User: The target is a DUF952 domain-containing protein from Demequina, possibly just one domain of it: MTILHVTRRTDWEAGRDAGSYELSGRDLTLADEGFIHFSYPHQCAATAARIWPDQPADLVVLVVDEEKARGAGVEVVDEGSTELFPHLYGALLPAWVDDVLPATWVEGAFTW

The starting antibody Fv, numbered sequentially along each chain: VH: EVQLVESGAEVKKPGASVKVSCKASGYTNRLRFDHWVRQAPGQRLEWMGWIQLNPTVKKYSQKFQDRVTITRDTSASTAYMELSSLRSEDTAIYYCARGERHISDGIGHVSSYFFEYWGQGTLVTVSS VL: QSALTQPASVSGSPGQSITISCTGTSSDIGSGGGVSWFQQHPGKAPKLMLYDVSKRPSGVSSRFSGSKSGNTASLTISGLQAEDEADYYCSSRAKKNPMVFGGGTKLTVL

Predicted starting complex, target first:
């Protein structure tokens, strides 16, 4: 139900202001990847640590109800090799984002 | 079983265009990605570009982006690659390839493709 | 565009094991995007032998195995057979390029 996306605050704000967020991951676009990478809550901290090993202070967590995307005809597909992650097959519309949580790093652990 | 059948060999003059088709049979919705790869005689495989449907997303290799157009007709399960302004060095075998997405959980957090299905190849010869 | 480096040729006798290397960079093999290996016999399309470094598609012999360390991937073929004689290509994803290929390695079985 709830899926999470970690991004830079400024990247979120640009997508929100444009009416469409089209980044897939760190320095990746929807056009590069074909979908937007998401995580379930239990996957988020480990994923953030892998993608952001330099632990920047300006990250936010986008909280999305996948039912809003599916209700608009955009697929959310669980995909992976050893672990399944939710992938959004389309642009993320700001109206689907239920919350934007500031994130912090506490002793190397990603906290939101 | 997925099979990819490409259009027949073509002979072109410099400056012309070529459009190669790739028809899939046994296709499933999960095989929505079409990649195009070429191989000049005695040379390495070279990626040209891809198209995804739902959403429609295209990306071309920087080398080919000004001359290549990749399209897909889902009603006929056929993909197309068109290369314009042909030169003699474009003489090659052109392959279409499809496969499931390889989703890596490792560093980088990017996907790749494992390209299980390949067309038989289309020889395009460019000569004056 | 960066390319992956493979030896031009390798050879072995029937029954031996051989290893083909594929060296890239931190932006492709080292980025975690996975590594695939293709076998290509003369006049035929490439055939996928390994994906995600070491996984075999259905129908590929367990004689084919793969590994990766840092920016170098390896394909190992054990129990060499005459039909293994072919060209072998590695591929990986760079972040912006879904398929970066090696130059190919010609395997000769003597």
């Amino acid at each position: 139900m709830t899926i999470l996306h970690v991004t830079r605050r400024t990247d979120w704000e640009a997508g929100r202001d444009a009416g469409s967020y089209e980044l897939s991951g760190r320095d990746l676009t929807l056009a590069d990847e074909g979908f937007i990478h998401f995580s379930y809550p239990h996957q988020c901290a480990a994923t953030a640590a892998r993608i952001w090993p330099d632990q920047p202070a300006d990250l936010v967590v986008l909280v999305v109800d996948e039912e809003k995307a599916r209700g608009a005809g955009v697929e959310v597909v669980d995909e992976g090799s050893t672990e399944l992650f939710p992938h959004l097959y389309g642009a993320l519309l700001p109206a689907w984002v239920d919350d934007v949580l500031p994130a912090t790093w506490v002793e190397g652990a990603f906290t939101w | 079983e997925v099979q990819l059948v490409e259009s027949g060999a073509e002979v072109k003059k410099p400056g012309a265009s070529v459009k190669v088709s790739c028809k899939a049979s046994g296709y499933t919705n999960r095989l929505r990605f079409d990649h195009w790869v070429r191989q000049a005689p005695g040379q390495r495989l070279e990626w040209m570009g891809w198209i995804q449907l739902n959403p429609t997303v295209k990306k071309y290799s920087q080398k080919f982006q000004d001359r290549v157009t990749i399209t897909r007709d889902t009603s006929a399960s056929t993909a197309y690659m068109e290369l314009s302004s042909l030169r003699s060095e474009d003489t090659a075998i052109y392959y279409c390839a499809r496969g499931e997405r390889h989703i890596s959980d490792g560093i980088g957090h990017v996907s790749s493709y494992f390209f299980e299905y390949w067309g038989q190849g289309t020889l395009v010869t460019v000569s004056s | 565009q960066s390319a992956l480096t493979q030896p031009a040729s390798v050879s072995g006798s029937p029954g031996q094991s051989i290893t083909i290397s594929c060296t890239g960079t931190s932006s492709d093999i080292g980025s975690g995007g996975g590594v695939s290996w293709f076998q290509q016999h003369p006049g035929k399309a490439p055939k996928l032998m390994l994906y995600d470094v070491s996984k075999r598609p259905s129908g590929v012999s367990s004689r084919f195995s793969g590994s990766k360390s840092g920016n170098t991937a390896s394909l190992t073929i054990s129990g060499l057979q005459a039909e293994d004689e072919a060209d072998y290509y590695c591929s990986s994803r760079a972040k912006k390029n879904p398929m970066v290929f090696g130059g190919g390695t010609k395997l000769t079985v003597l």

Where is the site?

Reply: It spans an acidic stretch around Asp32 and Glu33, nearby Phe35 and His37, helical Arg50, and residues from Glu75 to Gly90. Antibody residues are marked heavy or light; the rest are the target's. All structures and binding effects here come from a model, with no experiment behind them.

User: What does heavy Gln52→Tyr/Asn54→Phe/Val110→Lys do?

Reply: It is predicted to bind far worse. Originally, heavy Gln52 hydrogen-bonds to Gly34's backbone, heavy Asn54 grazes Tyr89, and heavy Val110 rests on Leu28. The swaps leave no reliable pose, so the cause is unclear.

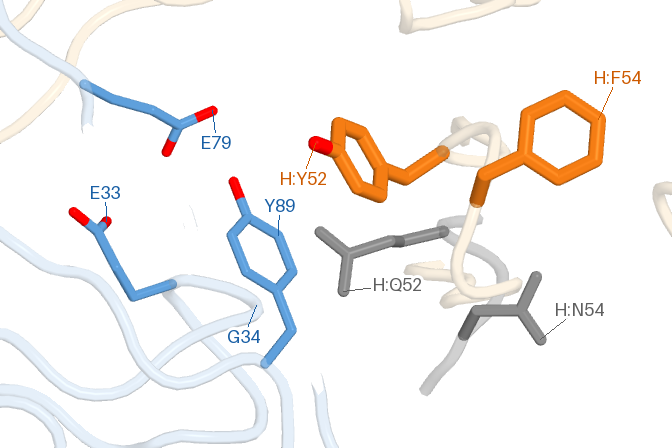
Heavy Gln52→Tyr/Asn54→Phe near Gly34 and Tyr89, with old side chains gray, new ones orange and target residues blue. Here and below, any dashes link polar atoms that lie close in one sampled model; the description keeps to bonds found in a majority of the models.

User: And heavy Val57→Ile/Ile107→Pro/His109→Gly?

Reply: Predicted binding is about unchanged. Heavy position 109 gives up hydrogen bonds to His37 and packing against His37, Thr47 and Ile51. Heavy Pro107 takes over that packing, perhaps compensating, while heavy Ile57 extends from Ala31 to Leu30 and Gly34.

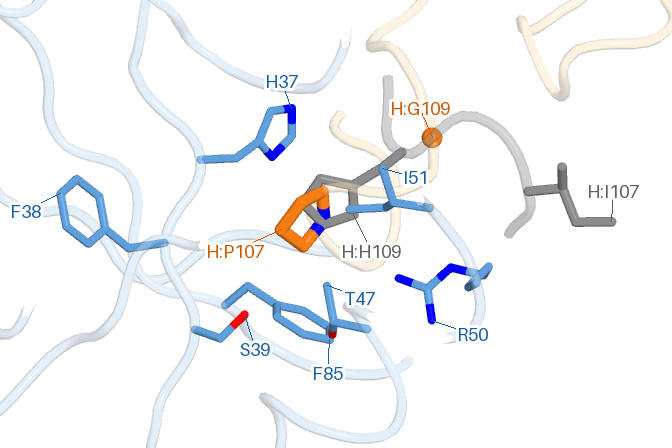
Heavy His109→Gly/Ile107→Pro near His37, Thr47 and Ile51.

User: What about heavy Pro55→His/Ile103→Phe/His109→Gly?

Reply: It is level with the start by the score. Heavy His55 loses proline's contact with Tyr89 and Gly90. Heavy Phe103 still lies against Phe35 and His87 but drops the backbone bonds to Ser81, and heavy Gly109 keeps only a backbone bond to His37.

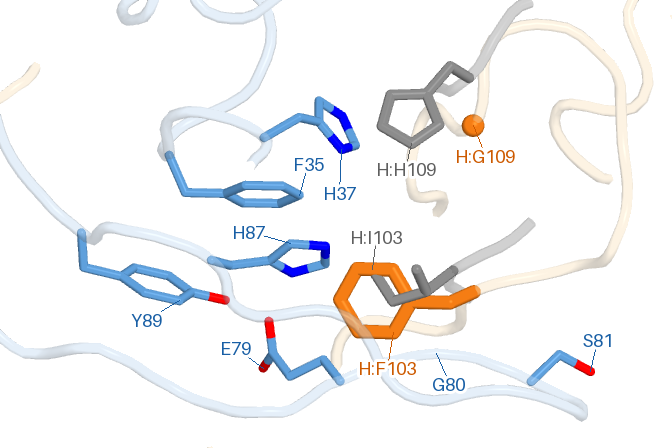
Heavy Ile103→Phe/His109→Gly near Phe35, His37 and Ser81.

User: Heavy Ile103→Tyr/Ile107→Pro/His109→Gly?

Reply: This is predicted to bind better and becomes the running best. Heavy Tyr103 preserves isoleucine's packing and a backbone bond to Ser81, adding hydrogen bonds to Glu79 and Tyr89. Heavy Pro107 meets Arg50, and heavy Gly109 holds His37 through its backbone. The tyrosine hydroxyl plausibly helps, though no design isolates it.

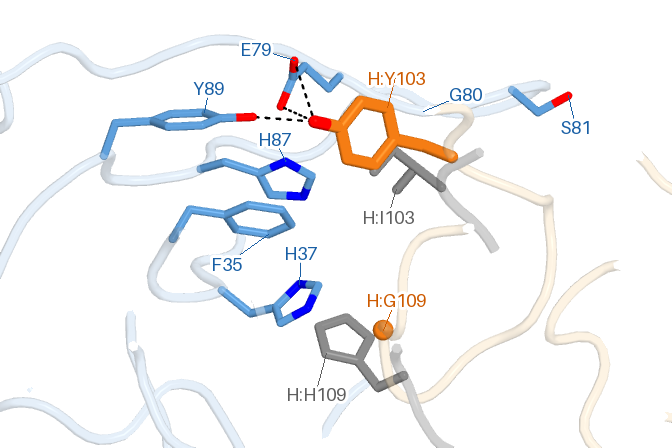
Heavy Ile103→Tyr/His109→Gly near His37, Glu79 and Tyr89.

User: How does heavy Arg101→Gln/Ser104→Arg with light Arg93→Lys fare?

Reply: It is far inferior to the running best by the score. Heavy Gln101 loses arginine's hold on Phe35 and the Glu33 backbone. Light Lys93 keeps the Glu33 salt bridge but not the bond to Asp32's backbone, so charge alone may be insufficient. Heavy position 104 only brushes Ser81 either way.

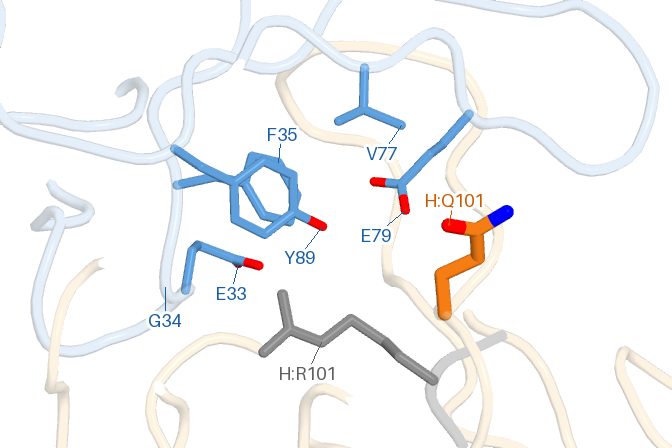
Heavy Arg101→Gln near Glu33, Phe35 and Glu79.

User: And heavy Asn54→Met/Lys58→Trp/Lys59→His?

Reply: These swaps are predicted to weaken binding. Heavy His59 still touches Asp32 but, being mostly neutral, lacks lysine's salt bridge. The other two positions go from marginal contact to none, and heavy Arg32 switches its salt bridge from Glu75 to Glu79.

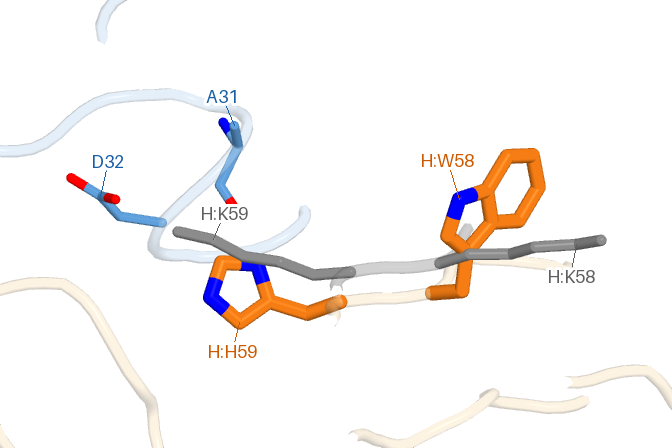
Heavy Lys59→His/Lys58→Trp near Ala31 and Asp32, with the old binder overlaid on the new pose.

User: What of heavy Gly106→Asn/Val110→Pro?

Reply: The pair is predicted to strengthen binding, and both carry forward. Heavy Asn106 reaches Arg50 where glycine had no steady contact, and heavy Gly109 gains a backbone bond to it. Heavy Pro110 rests on Leu28 as valine did, and may stiffen the loop.

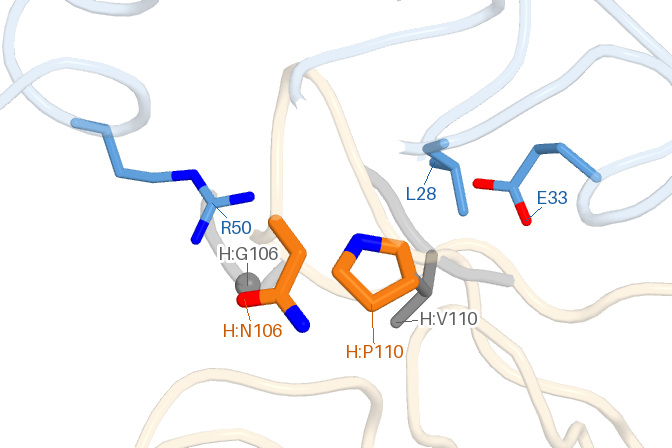
Heavy Val110→Pro/Gly106→Asn near Leu28 and Arg50.

User: Heavy Gly109→Val with light Lys96→Gln?

Reply: Predicted binding stays about the same. Heavy Val109 loses the Arg50 bond, while light Gln96 gives up the Asp32 salt bridge but still bonds to Asp27's backbone. Those lost contacts appear dispensable here.

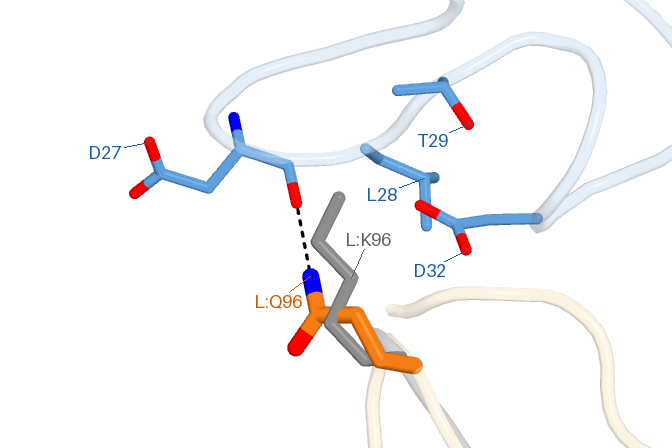
Light Lys96→Gln near Asp27 and Asp32.

User: And heavy Thr56→Asp/Tyr113→Trp with light Gly33→Asp?

Reply: It is superior by the score and becomes the running best. Neither new aspartate has steady target contact, and heavy Trp113 only grazes Asp32 and Glu33, like the tyrosine. Heavy Asp105 gains contacts with Ser81 and Thr82, so the benefit may be indirect; the swapped residues' own contacts don't explain it.

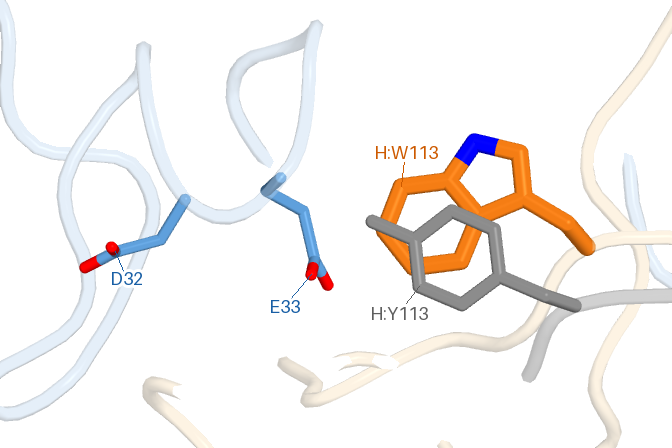
Heavy Tyr113→Trp near Asp32 and Glu33.

User: What happens with light Arg93→Ser/Lys96→Glu?

Reply: Predicted binding is much worse. Both positions let go of the target, losing salt bridges to Glu33 and Asp32 and bonds to its backbone. Since neutral glutamine was tolerated at light 96, the likelier problems are removing the arginine or adding negative charge beside an acidic patch.

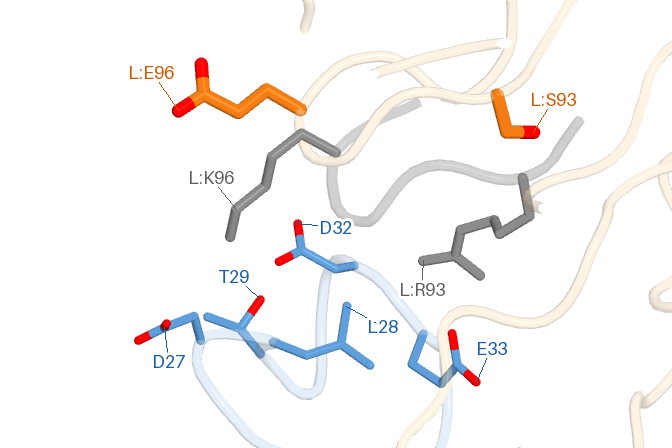
Light Lys96→Glu/Arg93→Ser near Asp27, Asp32 and Glu33.

User: Heavy Gly109→Asp with light Lys55→Arg/Arg93→Gln?

Reply: By the score, it is greatly inferior. Heavy Asp109 trades backbone bonds to His37 and Arg50 for a salt bridge with Arg50. Light Arg55 loses lysine's bond to Ser81, and light Gln93 leaves Asp32 and Glu33. The new charge pair apparently cannot offset these losses.

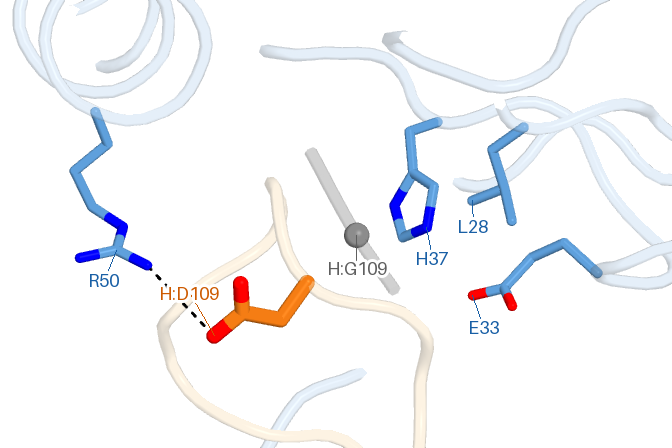
Heavy Gly109→Asp near His37 and Arg50.

User: How about heavy Gly108→Thr/Gly109→Lys with light Arg93→Ala?

Reply: The trio is predicted to weaken binding sharply. Heavy Thr108 settles against Ile51, which glycine only skimmed, but heavy Lys109 forfeits the bonds to His37 and Arg50. Light Ala93 cannot replace arginine's grip on Asp32 and Glu33.

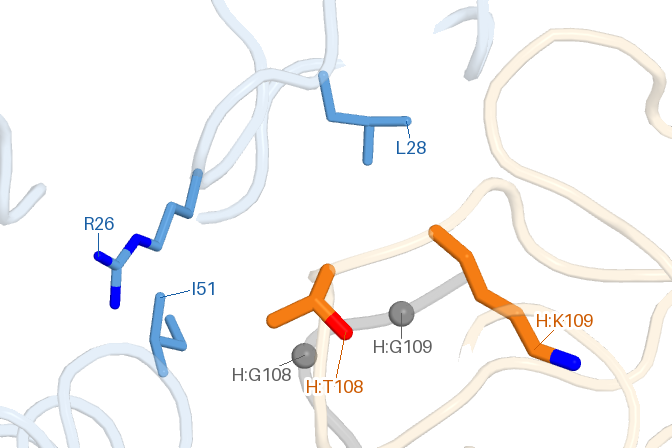
Heavy Gly109→Lys/Gly108→Thr near Leu28 and Ile51, with the old binder overlaid on the new pose.

User: And heavy Val57→Ile/Ser111→Asp with light Met99→Phe?

Reply: It is predicted to bind far worse. Heavy Ser111 hydrogen-bonds to Glu33 and touches Phe35; aspartate instead puts like charges together, the likeliest cause. Heavy Ile57 adds contact with Gly34, as it did in an earlier neutral design, and light position 99 stays off the target.

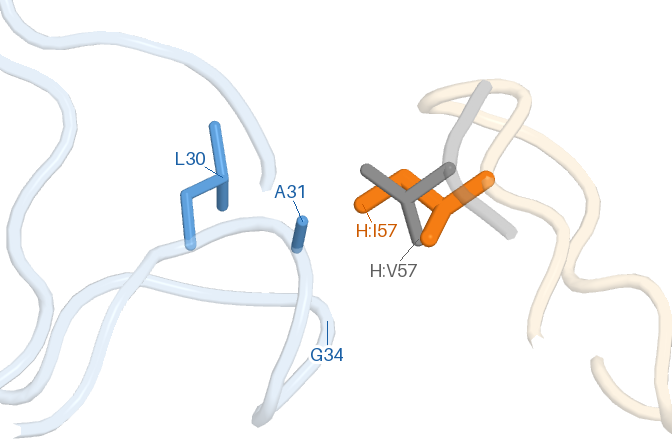
Heavy Val57→Ile near Leu30, Ala31 and Gly34.

User: Heavy Ser104→Thr/Asp105→Ile/Trp113→Leu?

Reply: That design is far inferior by the score. Heavy Asp105 hydrogen-bonds to the backbones and side chains of Ser81 and Thr82, which isoleucine's nonpolar side chain cannot do. The other two positions have little contact before or after, so the aspartate's loss probably matters most.

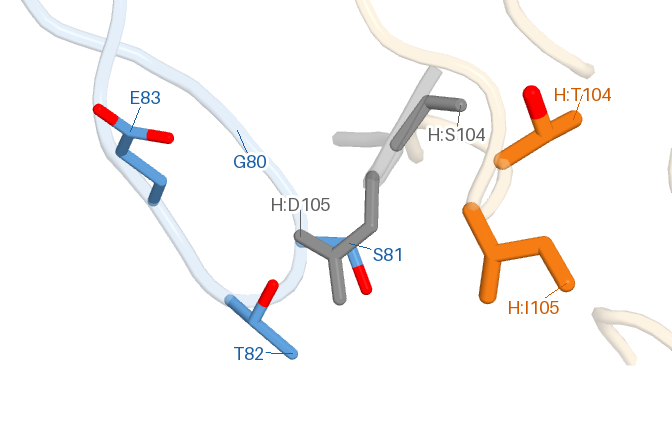
Heavy Asp105→Ile/Ser104→Thr near Ser81 and Thr82.

User: What does heavy Pro55→His/His102→Ile do?

Reply: It is predicted to weaken binding greatly. Heavy His55 gains a bond to Tyr89's backbone but leaves Gly90. Heavy Ile102 keeps Phe35 contact yet loses histidine's bond to Glu33's backbone, and heavy Gln52 releases Gly34. Heavy His55 appeared earlier in a neutral design, making the swap at heavy 102 the stronger suspect.

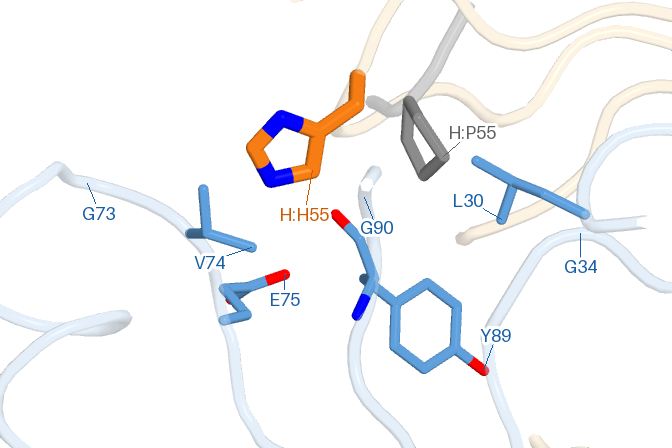
Heavy Pro55→His near Tyr89 and Gly90.

User: Which design is best overall?

Reply: The one combining heavy Thr56→Asp/Ile103→Tyr/Gly106→Asn/Ile107→Pro/His109→Gly/Val110→Pro/Tyr113→Trp with light Gly33→Asp. It is predicted to bind far better than the start, with a confidently modelled interface.

Its sequence is: VH: EVQLVESGAEVKKPGASVKVSCKASGYTNRLRFDHWVRQAPGQRLEWMGWIQLNPDVKKYSQKFQDRVTITRDTSASTAYMELSSLRSEDTAIYYCARGERHYSDNPGGPSSWFFEYWGQGTLVTVSS VL: QSALTQPASVSGSPGQSITISCTGTSSDIGSGDGVSWFQQHPGKAPKLMLYDVSKRPSGVSSRFSGSKSGNTASLTISGLQAEDEADYYCSSRAKKNPMVFGGGTKLTVL

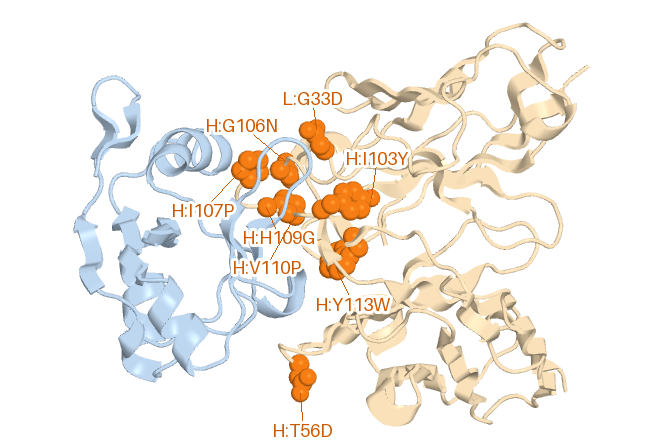
The final complex, target pale blue and binder pale orange, with changed side chains as orange spheres.

User: So what does this target want?

Reply: The predictions favor positive charge and hydrogen-bond donors around Asp32 and Glu33: light Arg93 and heavy Lys59, His102 and Ser111. Every design replacing light Arg93 is far inferior by the score, though each carries other swaps too.

They also favor heavy Asp105 bonding to Ser81 and Thr82, heavy Asn106, Pro107 and Gly109 engaging Arg50, and a compact nonpolar residue at heavy 110 against Leu28. Heavy Tyr103 arrives with an improvement, but its contacts are not steady in the final model.

The predictions disfavor acidic side chains facing Asp32 or Glu33, charged residues at heavy 109, and nonpolar replacements for the hydrogen-bonding heavy His102 and Asp105, with the caution that none of these swaps is modelled alone.